Editing an antibody against a PqqD family protein

The surface this antibody covers on its target, a PqqD family protein from Pseudomonadota, has two parts. One is a set of strands bearing leucine and valine side chains, where the light chain lies. The other is a group of helices mixing hydrophobic and charged residues. The heavy chain reaches across both.

Target sequence: MSFDRIRRAFADGRLTANPLDDGSGVVLDTAGERLLTMNATGMALVQAIEAGTTDEAALTEVLTSRFEVDQERALADLRQFVERLVEALN

Starting antibody Fv: VH: EVQLQQSGPELVKPGASVKISCKASGYTFTSYRMNWVKQSHGKSLEWIGDIDTGTGKTSYNQKFKARATLTVDKSSSTAYMELRSLTSEDSAVYYCVKDVYMPKFGFQEYVWGTGTTVTVSS VL: DIVMTQSPASLAVSLGQRATISCRASKSLSDRDRNYLHWYQQKPGQPPKLLIYLVSKLISGVPVRFSGSGSGTDFTLNIHPVEEEDVATYYCQHLDPARLTFGSGTKLEIK

A model of the two together, with the target as the first chain:
């Protein structure tokens, strides 16, 4: 679903991840010439998707390993993040 | 695609009011905050205020709070900015700016409207 | 709150010469805060467009005659050589997620 769309956008060069020393950074939308800012958690998610992680459970673990949140909340946050990122690609 | 289409140019007299529209398309209007920004010719950009398009809750720059009113019409996906008691200092281009913010991820994006030129002349 | 002050307010430069635009932060930007230092170009009648992001990275399609640098409180946009199409107002921005703010602006003109 939406994870594959994001992964393909990175693979096609539509999106480029630009991490900085503290793990935060930006994702550049090359077609829209827009910046999508990210903190370290957001960068970790998009870099995992870029690397081929499209399993919802694995991506949810990225959130639970960085925040003190339960799995249900982390899943909801992940889905919201992905939805907003896909909307930015439209 | 996301688009913010603003109303056309306004020529108005001092003391009058103007109401500028910003019609949004390509996204869920009520999910995003809308900002308004003023740019006088050759000068810096000034934030006027913002509105939560879902709740109608507003925040204003103190400079504009007495004279500006931000509203939305959810049924037409349109944001409005009204500015009252106009003077020549209000001659400027006015922009609506869509604001996407998800603090847990630090996610931030701005999308700019087409701009509306307001000219105040006697 | 971090205030971004630009200098000069306006600048007239001969074609082919160097334009140097400065942006000063009211507080020293940490590496984290530095992540959000950007430059915008605005031509008359158009909204601002992103030119340089993260201090020094050029948006795709921006000519290499544009460059950005800086750290701490002091950041610089350079244009060399200046061409006719560069007539615009340039803004630095420190993007605060809670606020939409820009520097004071620098108008570039051709002598």
């Amino acid at each position: 679903m939406s994870f594959d769309r994001i992964r393909r956008a990175f693979a096609d060069g539509r999106l480029t991840a630009n991490p900085l020393d503290d793990g935060s950074g930006v994702v550049l939308d090359t077609a829209g010439e827009r910046l999508l800012t990210m903190n370290a958690t957001g960068m970790a998610l998009v870099q995992a998707i870029e690397a081929g992680t499209t399993d919802e459970a694995a991506l949810t673990e990225v959130l639970t390993s960085r925040f003190e949140v339960d799995q249900e909340r982390a899943l909801a946050d992940l889905r919201q993040f992905v939805e907003r990122l896909v909307e930015a690609l439209n | 695609e996301v688009q913010l289409q603003q109303s056309g140019p306004e020529l108005v007299k001092p003391g009058a009011s103007v109401k500028i529209s910003c019609k949004a398309s390509g996204y869920t209007f009520t999910s995003y905050r809308m900002n308004w920004v003023k740019q006088s010719h050759g000068k810096s950009l000034e934030w006027i205020g913002d509105i939560d398009t879902g709740t109608g809750k507003t925040s204003y720059n103190q400079k504009f709070k007495a004279r500006a009113t931000l509203t939305v019409d959810k049924s037409s996906s349109t944001a409005y900015m009204e500015l009252r008691s106009l003077t020549s200092e209000d001659s400027a281009v006015y922009y609506c700016v869509k604001d996407v913010y998800m603090p847990k991820f630090g996610f931030q994006e701005y999308v700019w409207g087409t701009g509306t030129t307001v000219t105040v002349s006697s | 709150d971090i205030v971004m002050t630009q200098s000069p307010a306006s600048l007239a430069v001969s074609l082919g010469q160097r334009a140097t635009i400065s942006c000063r932060a009211s507080k020293s930007l940490s590496d984290r805060d530095r992540n959000y230092l950007h430059w915008y170009q605005q031509k008359p009648g158009q909204p601002p467009k992103l030119l340089i992001y993260l201090v020094s990275k050029l948006i795709s399609g921006v000519p290499v005659r544009f460059s950005g640098s800086g750290s701490g409180t002091d950041f610089t946009l350079n244009i060399h050589p200046v061409e006719e199409e560069d007539v615009a107002t340039y803004y630095c921005q420190h993007l605060d997620p809670a606020r939409l703010t820009f520097g004071s602006g620098t108008k570039l003109e051709i002598k």

Residues are numbered sequentially along each chain. Structures and outcomes alike are computed, so experiments might show different effects on binding. Each round edits the incumbent, the best design so far, and is judged against it.

1. Problem: What does heavy-chain G106→P do in CDR-H3? Solution: It brings a large predicted loss. The glycine backbone hydrogen-bonds to target T37, whereas the proline variant has no reliable placement on the target. Proline lacks an amide hydrogen and restricts backbone angles, and either could upset this stretch of loop.

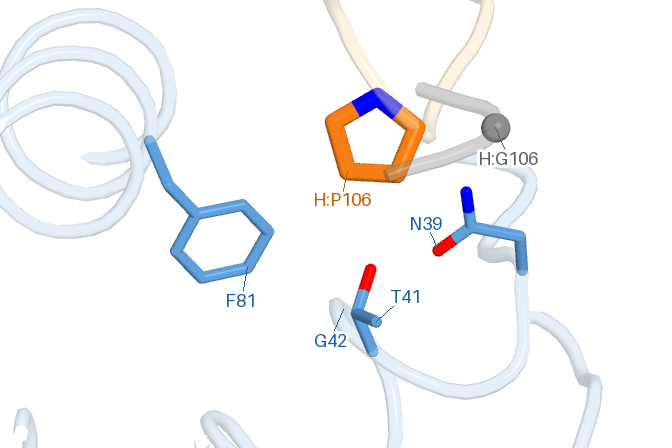
Heavy-chain G106→P, with the old residue in gray, the new in orange, and target N39, T41, G42 and F81 in blue. Throughout, dashed lines are the polar contacts of just the one model drawn; the description keeps to bonds found in a majority of the models.

2. Problem: How does light-chain I59→D, in CDR-L2, fare? Solution: The predicted loss is large. Isoleucine rests against target L28 and E33; with aspartate, the model cannot settle on a complex. A negative charge probably suits neither the hydrophobic leucine nor the acidic glutamate.

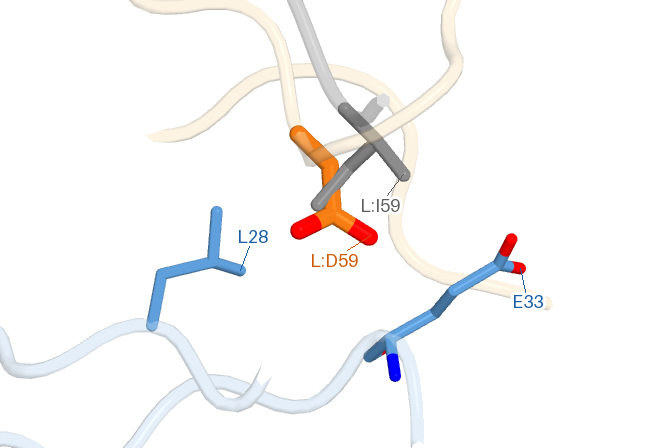
Light-chain I59→D laid onto the earlier design's pose, with target L28 and E33.

3. Problem: What follows from heavy-chain F105→V in CDR-H3? Solution: A large predicted loss follows. The phenylalanine nestles among target T41, G42, L45, L63, D77 and F81, while its backbone pairs with that of target N39. The variant's binding arrangement is uncertain. Valine is hydrophobic too, but likely too short to fill this pocket between helices.

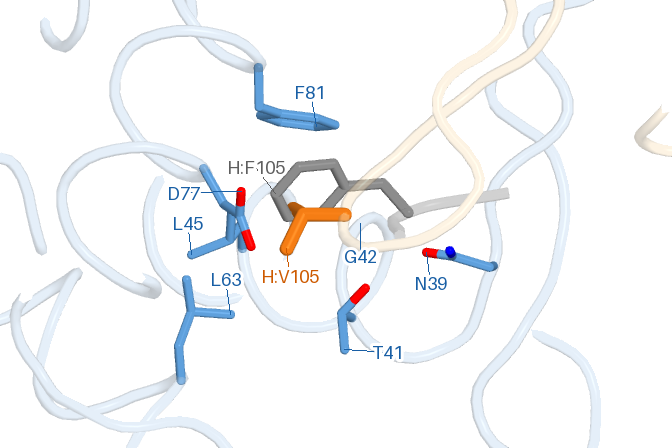
Heavy-chain F105→V among target N39, T41, G42, L45, L63, D77 and F81.

4. Problem: Where does light-chain L54→F, in CDR-L2, leave the design? Solution: It falls far behind, a large predicted loss. Leucine touches target V26 on the strands, and no trustworthy complex emerges with phenylalanine. The rigid ring may need more room than this spot offers.

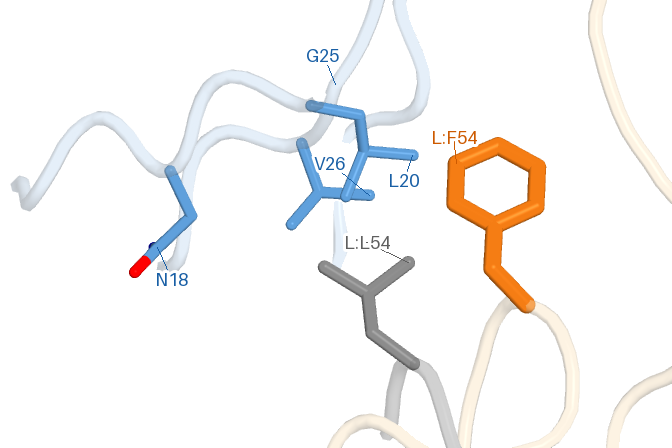
Light-chain L54→F near target N18, L20, G25 and V26.

5. Problem: What happens when light-chain H38→F swaps one ring for another in CDR-L1? Solution: The model predicts a large loss. Histidine lies against target L35, which might seem a good partner for phenylalanine, yet the variant cannot be placed with confidence. The contact does not explain this; histidine's smaller size or polar nitrogens may matter.

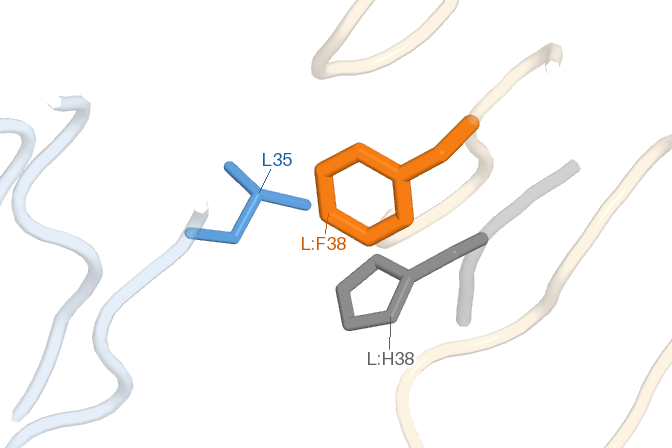
Light-chain H38→F beside target L35.

6. Problem: Back in CDR-L2, how does light-chain L54→T compare? Solution: It is a predicted loss. Where leucine meets target V26, threonine leaves the docking in doubt. With both a larger aromatic and a smaller polar residue falling short, the position seems to favor leucine's combination of size and hydrophobicity.

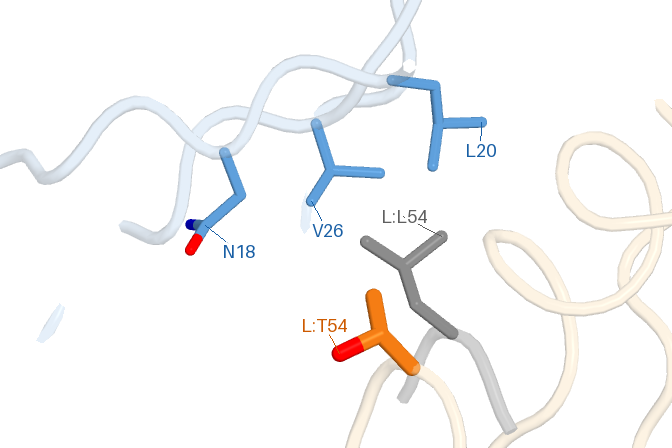
Light-chain L54→T near target N18, L20 and V26.

7. Problem: What comes of heavy-chain K104→S in CDR-H3? Solution: The result is a predicted loss. Lysine forms a salt bridge with target D77, despite sitting near the positive target R73. Serine keeps the backbone bond to target N39 and hydrogen-bonds to D77, but the antibody shifts. Heavy-chain T28, S31 and K98 gain polar contacts with target E83, Q80 and E87, respectively, while heavy-chain M102, G106 and F107 lose contacts with target R84, T37 and M38. The new bonds apparently do not repay the lost salt bridge and loosened loop.

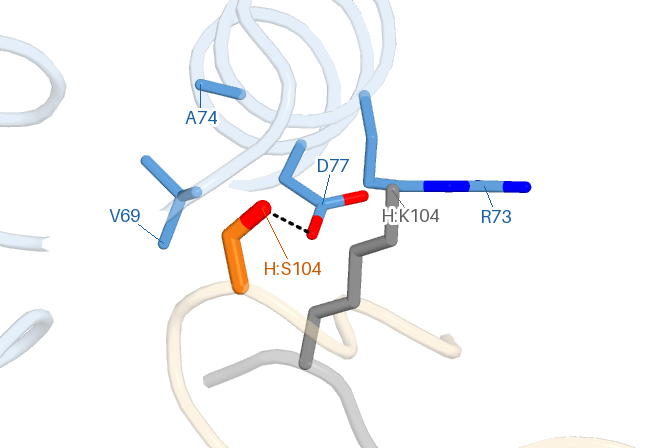
Heavy-chain K104→S with target V69, R73, A74 and D77.

8. Problem: What is the effect of light-chain Y53→S, a framework edit? Solution: A large loss is predicted. Although outside the CDRs, the tyrosine covers target L28 and L35. Serine yields no dependable complex, presumably because it keeps a hydroxyl but gives up the ring that shields those leucines from water.

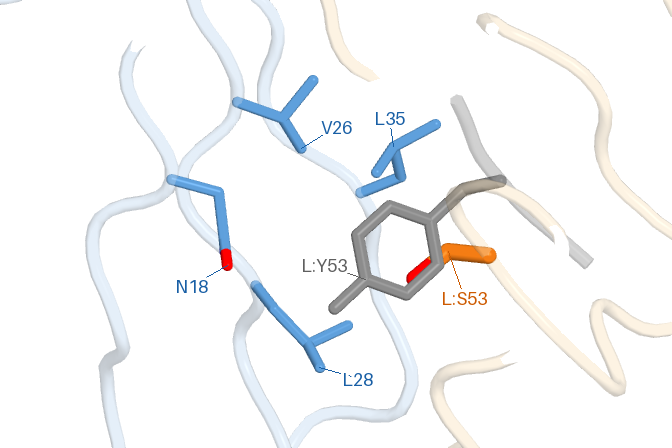
Light-chain Y53→S with target N18, V26, L28 and L35.

9. Problem: And light-chain Y53→K, at the same position? Solution: This too is a large predicted loss, with no clear binding geometry. Lysine has length, but its flexible chain and charged tip are probably poor substitutes for a flat ring over target L28 and L35.

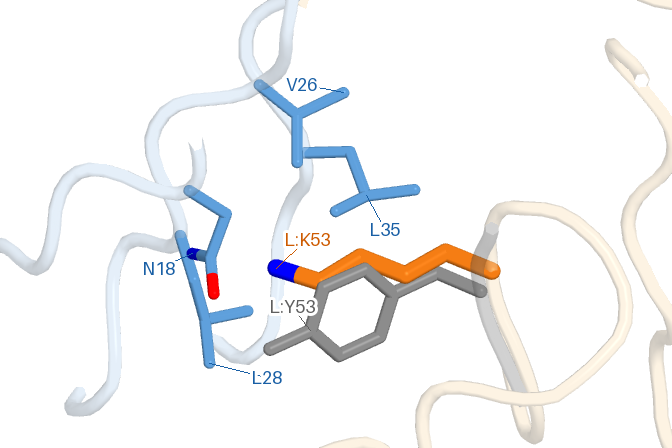
Light-chain Y53→K laid onto the earlier design's pose, with target N18, V26, L28 and L35.

10. Problem: How does CDR-H3 respond to heavy-chain F105→Y, which adds a hydroxyl? Solution: It suffers a large predicted loss. Phenylalanine's pocket is lined by target L45, L63 and F81, and the tyrosine variant finds no convincing fit. The hydroxyl may crowd the pocket or be buried without a partner. Together with valine, this suggests a narrow tolerance for shape.

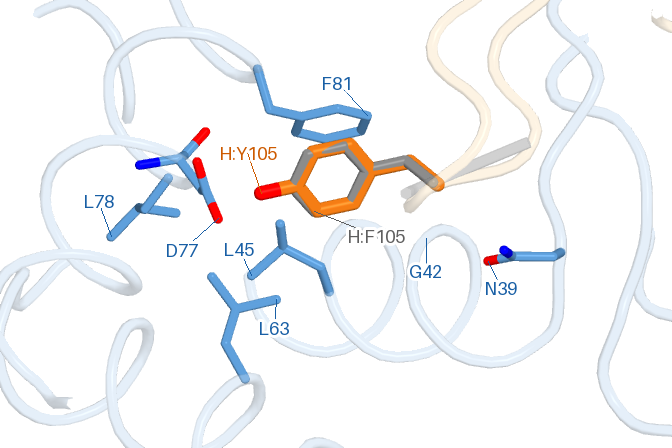
Heavy-chain F105→Y among target N39, G42, L45, L63, D77, L78 and F81.

11. Problem: What about heavy-chain G106→V, next door in the loop? Solution: The model returns a predicted loss. The complex becomes too uncertain to tell whether the backbone bond to target T37 survives. Valine has the amide hydrogen that proline lacks, so a likelier shared explanation is that the loop needs glycine's smallness or backbone freedom.

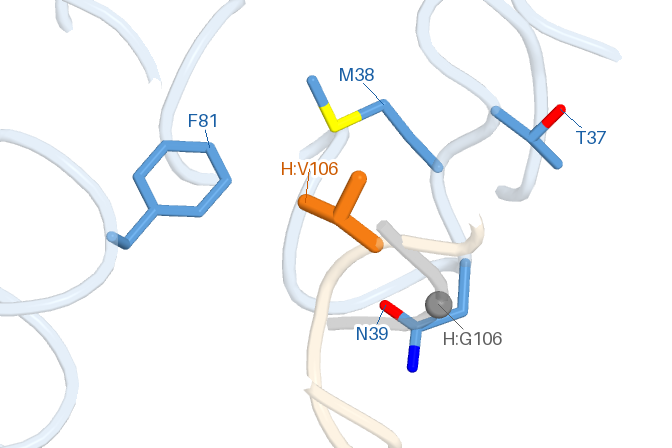
Heavy-chain G106→V near target T37, M38, N39 and F81.

12. Problem: What does heavy-chain E109→D do by shortening an acid in CDR-H3? Solution: It gives a predicted gain and is carried forward. Aspartate keeps glutamate's salt bridge to target R34 and contact with target L36. It now also presses against R34, as does light-chain L50. The shorter side chain may draw the arginine into a snugger fit while preserving the charge pair.

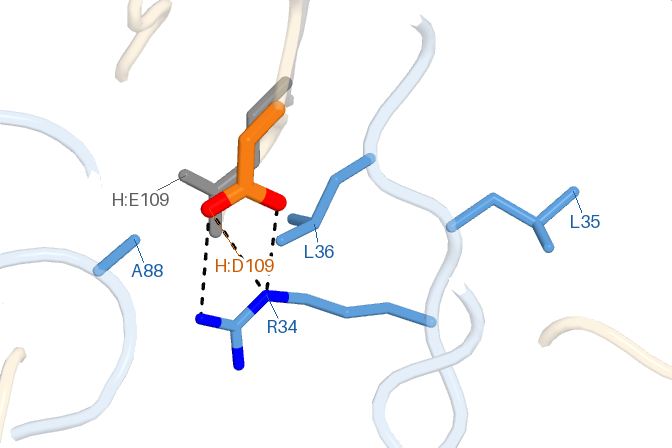
Heavy-chain E109→D with target R34, L35, L36 and A88.

13. Problem: How does light-chain R32→Y, in CDR-L1, compare with the new incumbent? Solution: It comes out as a predicted loss. In the incumbent, arginine lies against target D22 and forms a salt bridge with it. Tyrosine makes no lasting contact, which suggests that this acidic loop residue is better met by a positive charge than by a ring.

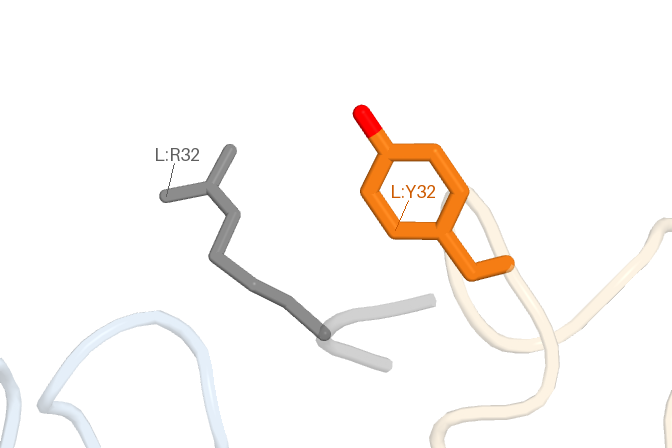
Light-chain R32→Y, with the old binder laid onto the new pose and no target residue near enough to draw.

14. Problem: What happens with light-chain Y36→L, also in CDR-L1? Solution: A predicted gain makes this the incumbent. Tyrosine touches target L20 and hydrogen-bonds to target S24 and the backbones of G25 and M38; leucine keeps only the L20 contact. Elsewhere, heavy-chain F105 regains its starting contact with target L63, and light-chain R32 stops leaning on target D22. Hydrogen bonds must repay the cost of shedding water, so perhaps these were worth little, and the smaller residue lets the interface settle.

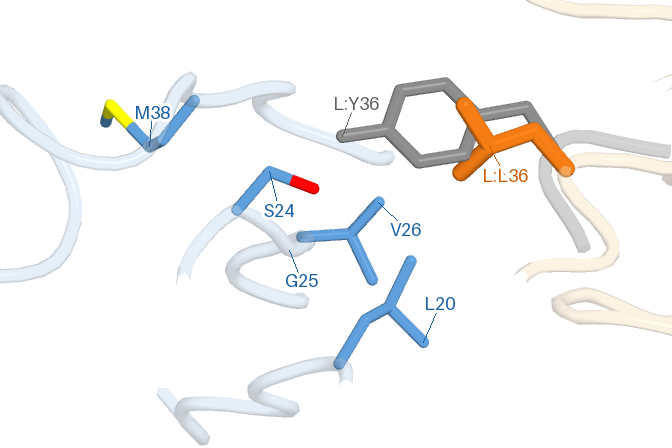
Light-chain Y36→L with target L20, S24, G25, V26 and M38.

15. Problem: How does light-chain Y53→H, which keeps a ring in the framework, turn out? Solution: The predicted loss is large. Tyrosine's contacts with target L28 and L35 give way to an unresolved complex. Histidine is smaller and more polar, so taken with serine and lysine, it points to a need for a broad, largely hydrophobic face.

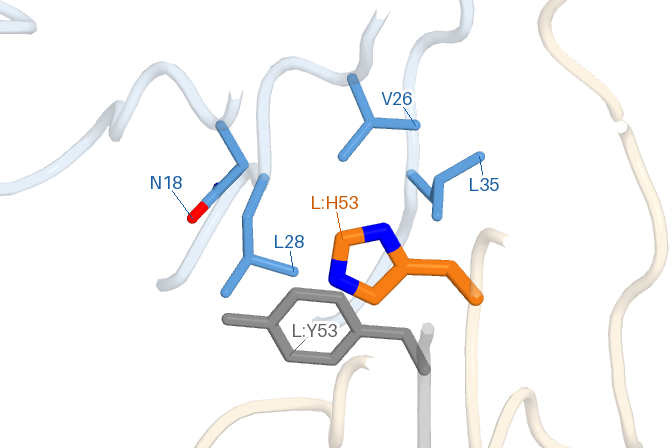
Light-chain Y53→H with target N18, V26, L28 and L35.

16. Problem: What results when light-chain D33→N removes a charge from CDR-L1? Solution: The prediction is essentially unchanged, and the incumbent stays. Aspartate touches target D21, putting like charges close together, while asparagine has no persistent contact. Relief from repulsion may offset the lost contact, or both may matter little.

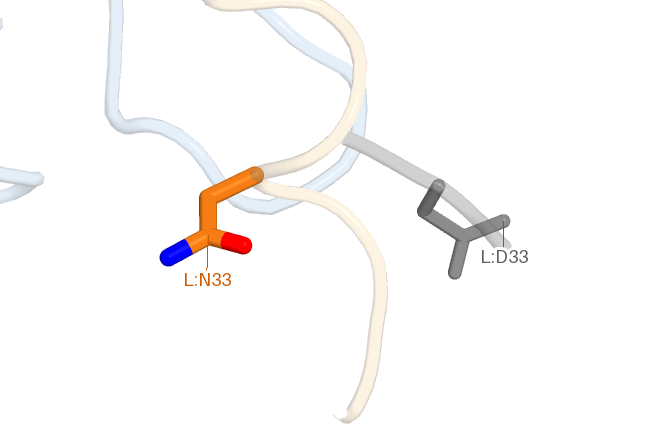
Light-chain D33→N, with the old binder laid onto the new pose and no target residue near enough to draw.

17. Problem: What does heavy-chain D99→S do at the start of CDR-H3? Solution: It earns a predicted gain and joins the incumbent. Neither residue stays in touch with the target, though the backbone of heavy-chain G26 gains a hydrogen bond to target N90. Direct contacts do not explain the result; an effect on the loop's shape or local charge is possible.

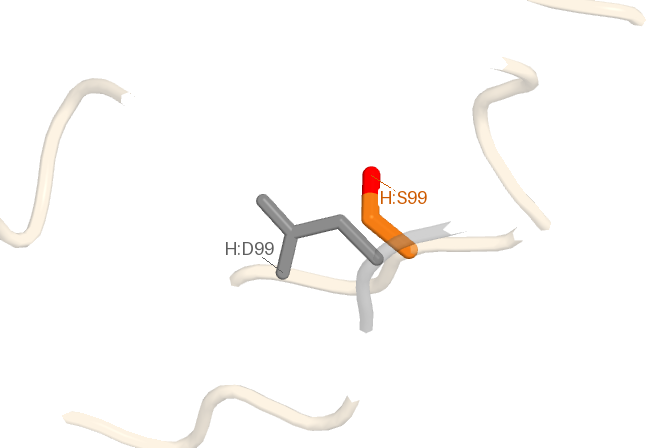
Heavy-chain D99→S, with no target residue near enough to draw.

18. Problem: What follows from heavy-chain Y32→G in CDR-H1? Solution: A large predicted loss leaves the incumbent in place. Tyrosine lies against target R84 and E87 and hydrogen-bonds to E87, while glycine holds neither. Backbone bonds from heavy-chain G26, S31 and P103 to target N90, R84 and N39, respectively, also vanish. The ring probably braces the surrounding interface as well as covering the helix.

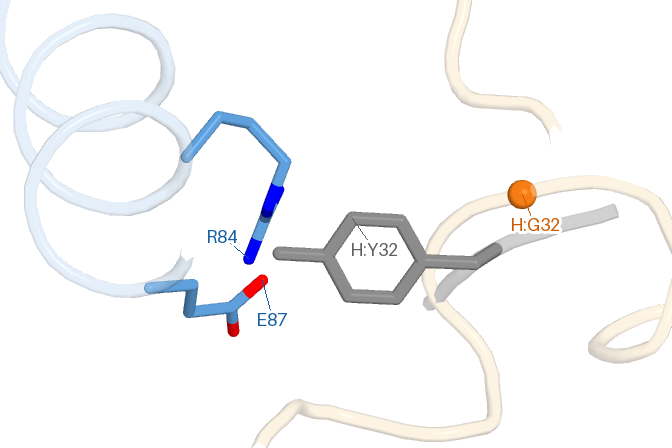
Heavy-chain Y32→G beside target R84 and E87.

The best design carries heavy-chain D99→S/E109→D and light-chain Y36→L. Together they give a large predicted gain over the start, with a confidently modelled interface.

Final sequence: VH: EVQLQQSGPELVKPGASVKISCKASGYTFTSYRMNWVKQSHGKSLEWIGDIDTGTGKTSYNQKFKARATLTVDKSSSTAYMELRSLTSEDSAVYYCVKSVYMPKFGFQDYVWGTGTTVTVSS VL: DIVMTQSPASLAVSLGQRATISCRASKSLSDRDRNLLHWYQQKPGQPPKLLIYLVSKLISGVPVRFSGSGSGTDFTLNIHPVEEEDVATYYCQHLDPARLTFGSGTKLEIK

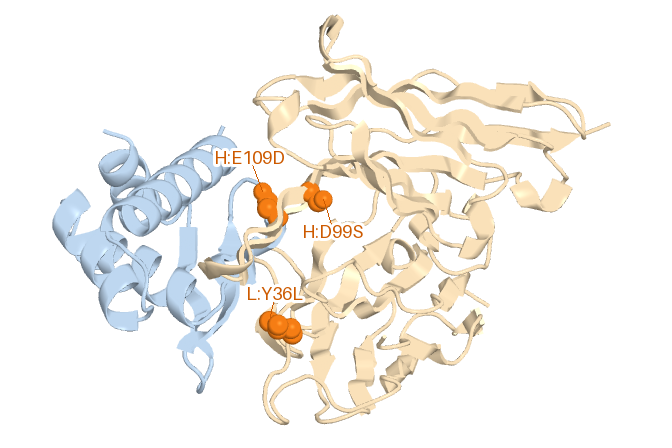
The final complex, with the target in pale blue, the binder in pale orange, and side chains that differ from the start as orange spheres.

What does this target want from a binder? In the heavy chain, the predictions favor a CDR-H3 whose backbone bonds to target T37 and N39, with F105 filling the helical pocket and a small, flexible G106 beside it. Complementary charges flank them: heavy-chain K104 for target D77, and the short acid of heavy-chain D109 for target R34. Heavy-chain Y32 supplies a ring and a hydrogen bond at target R84 and E87, and serine is preferred to aspartate at heavy-chain 99. Heavy-chain M102 and F107 also cover target F81 and R84, though neither is tested by an edit.

In the light chain, the predictions favor closely fitted, mostly hydrophobic cover for target V26, L28 and L35, provided by light-chain Y53, L54, I59 and H38. Leucine is preferred to tyrosine at light-chain 36, and arginine to tyrosine at light-chain 32.

The predictions argue against putting charged or small polar residues over the hydrophobic strands, substituting phenylalanine at light-chain 38 or 54, resizing heavy-chain F105, adding bulk at heavy-chain G106, stripping the ring from heavy-chain Y32, and giving up the salt bridges.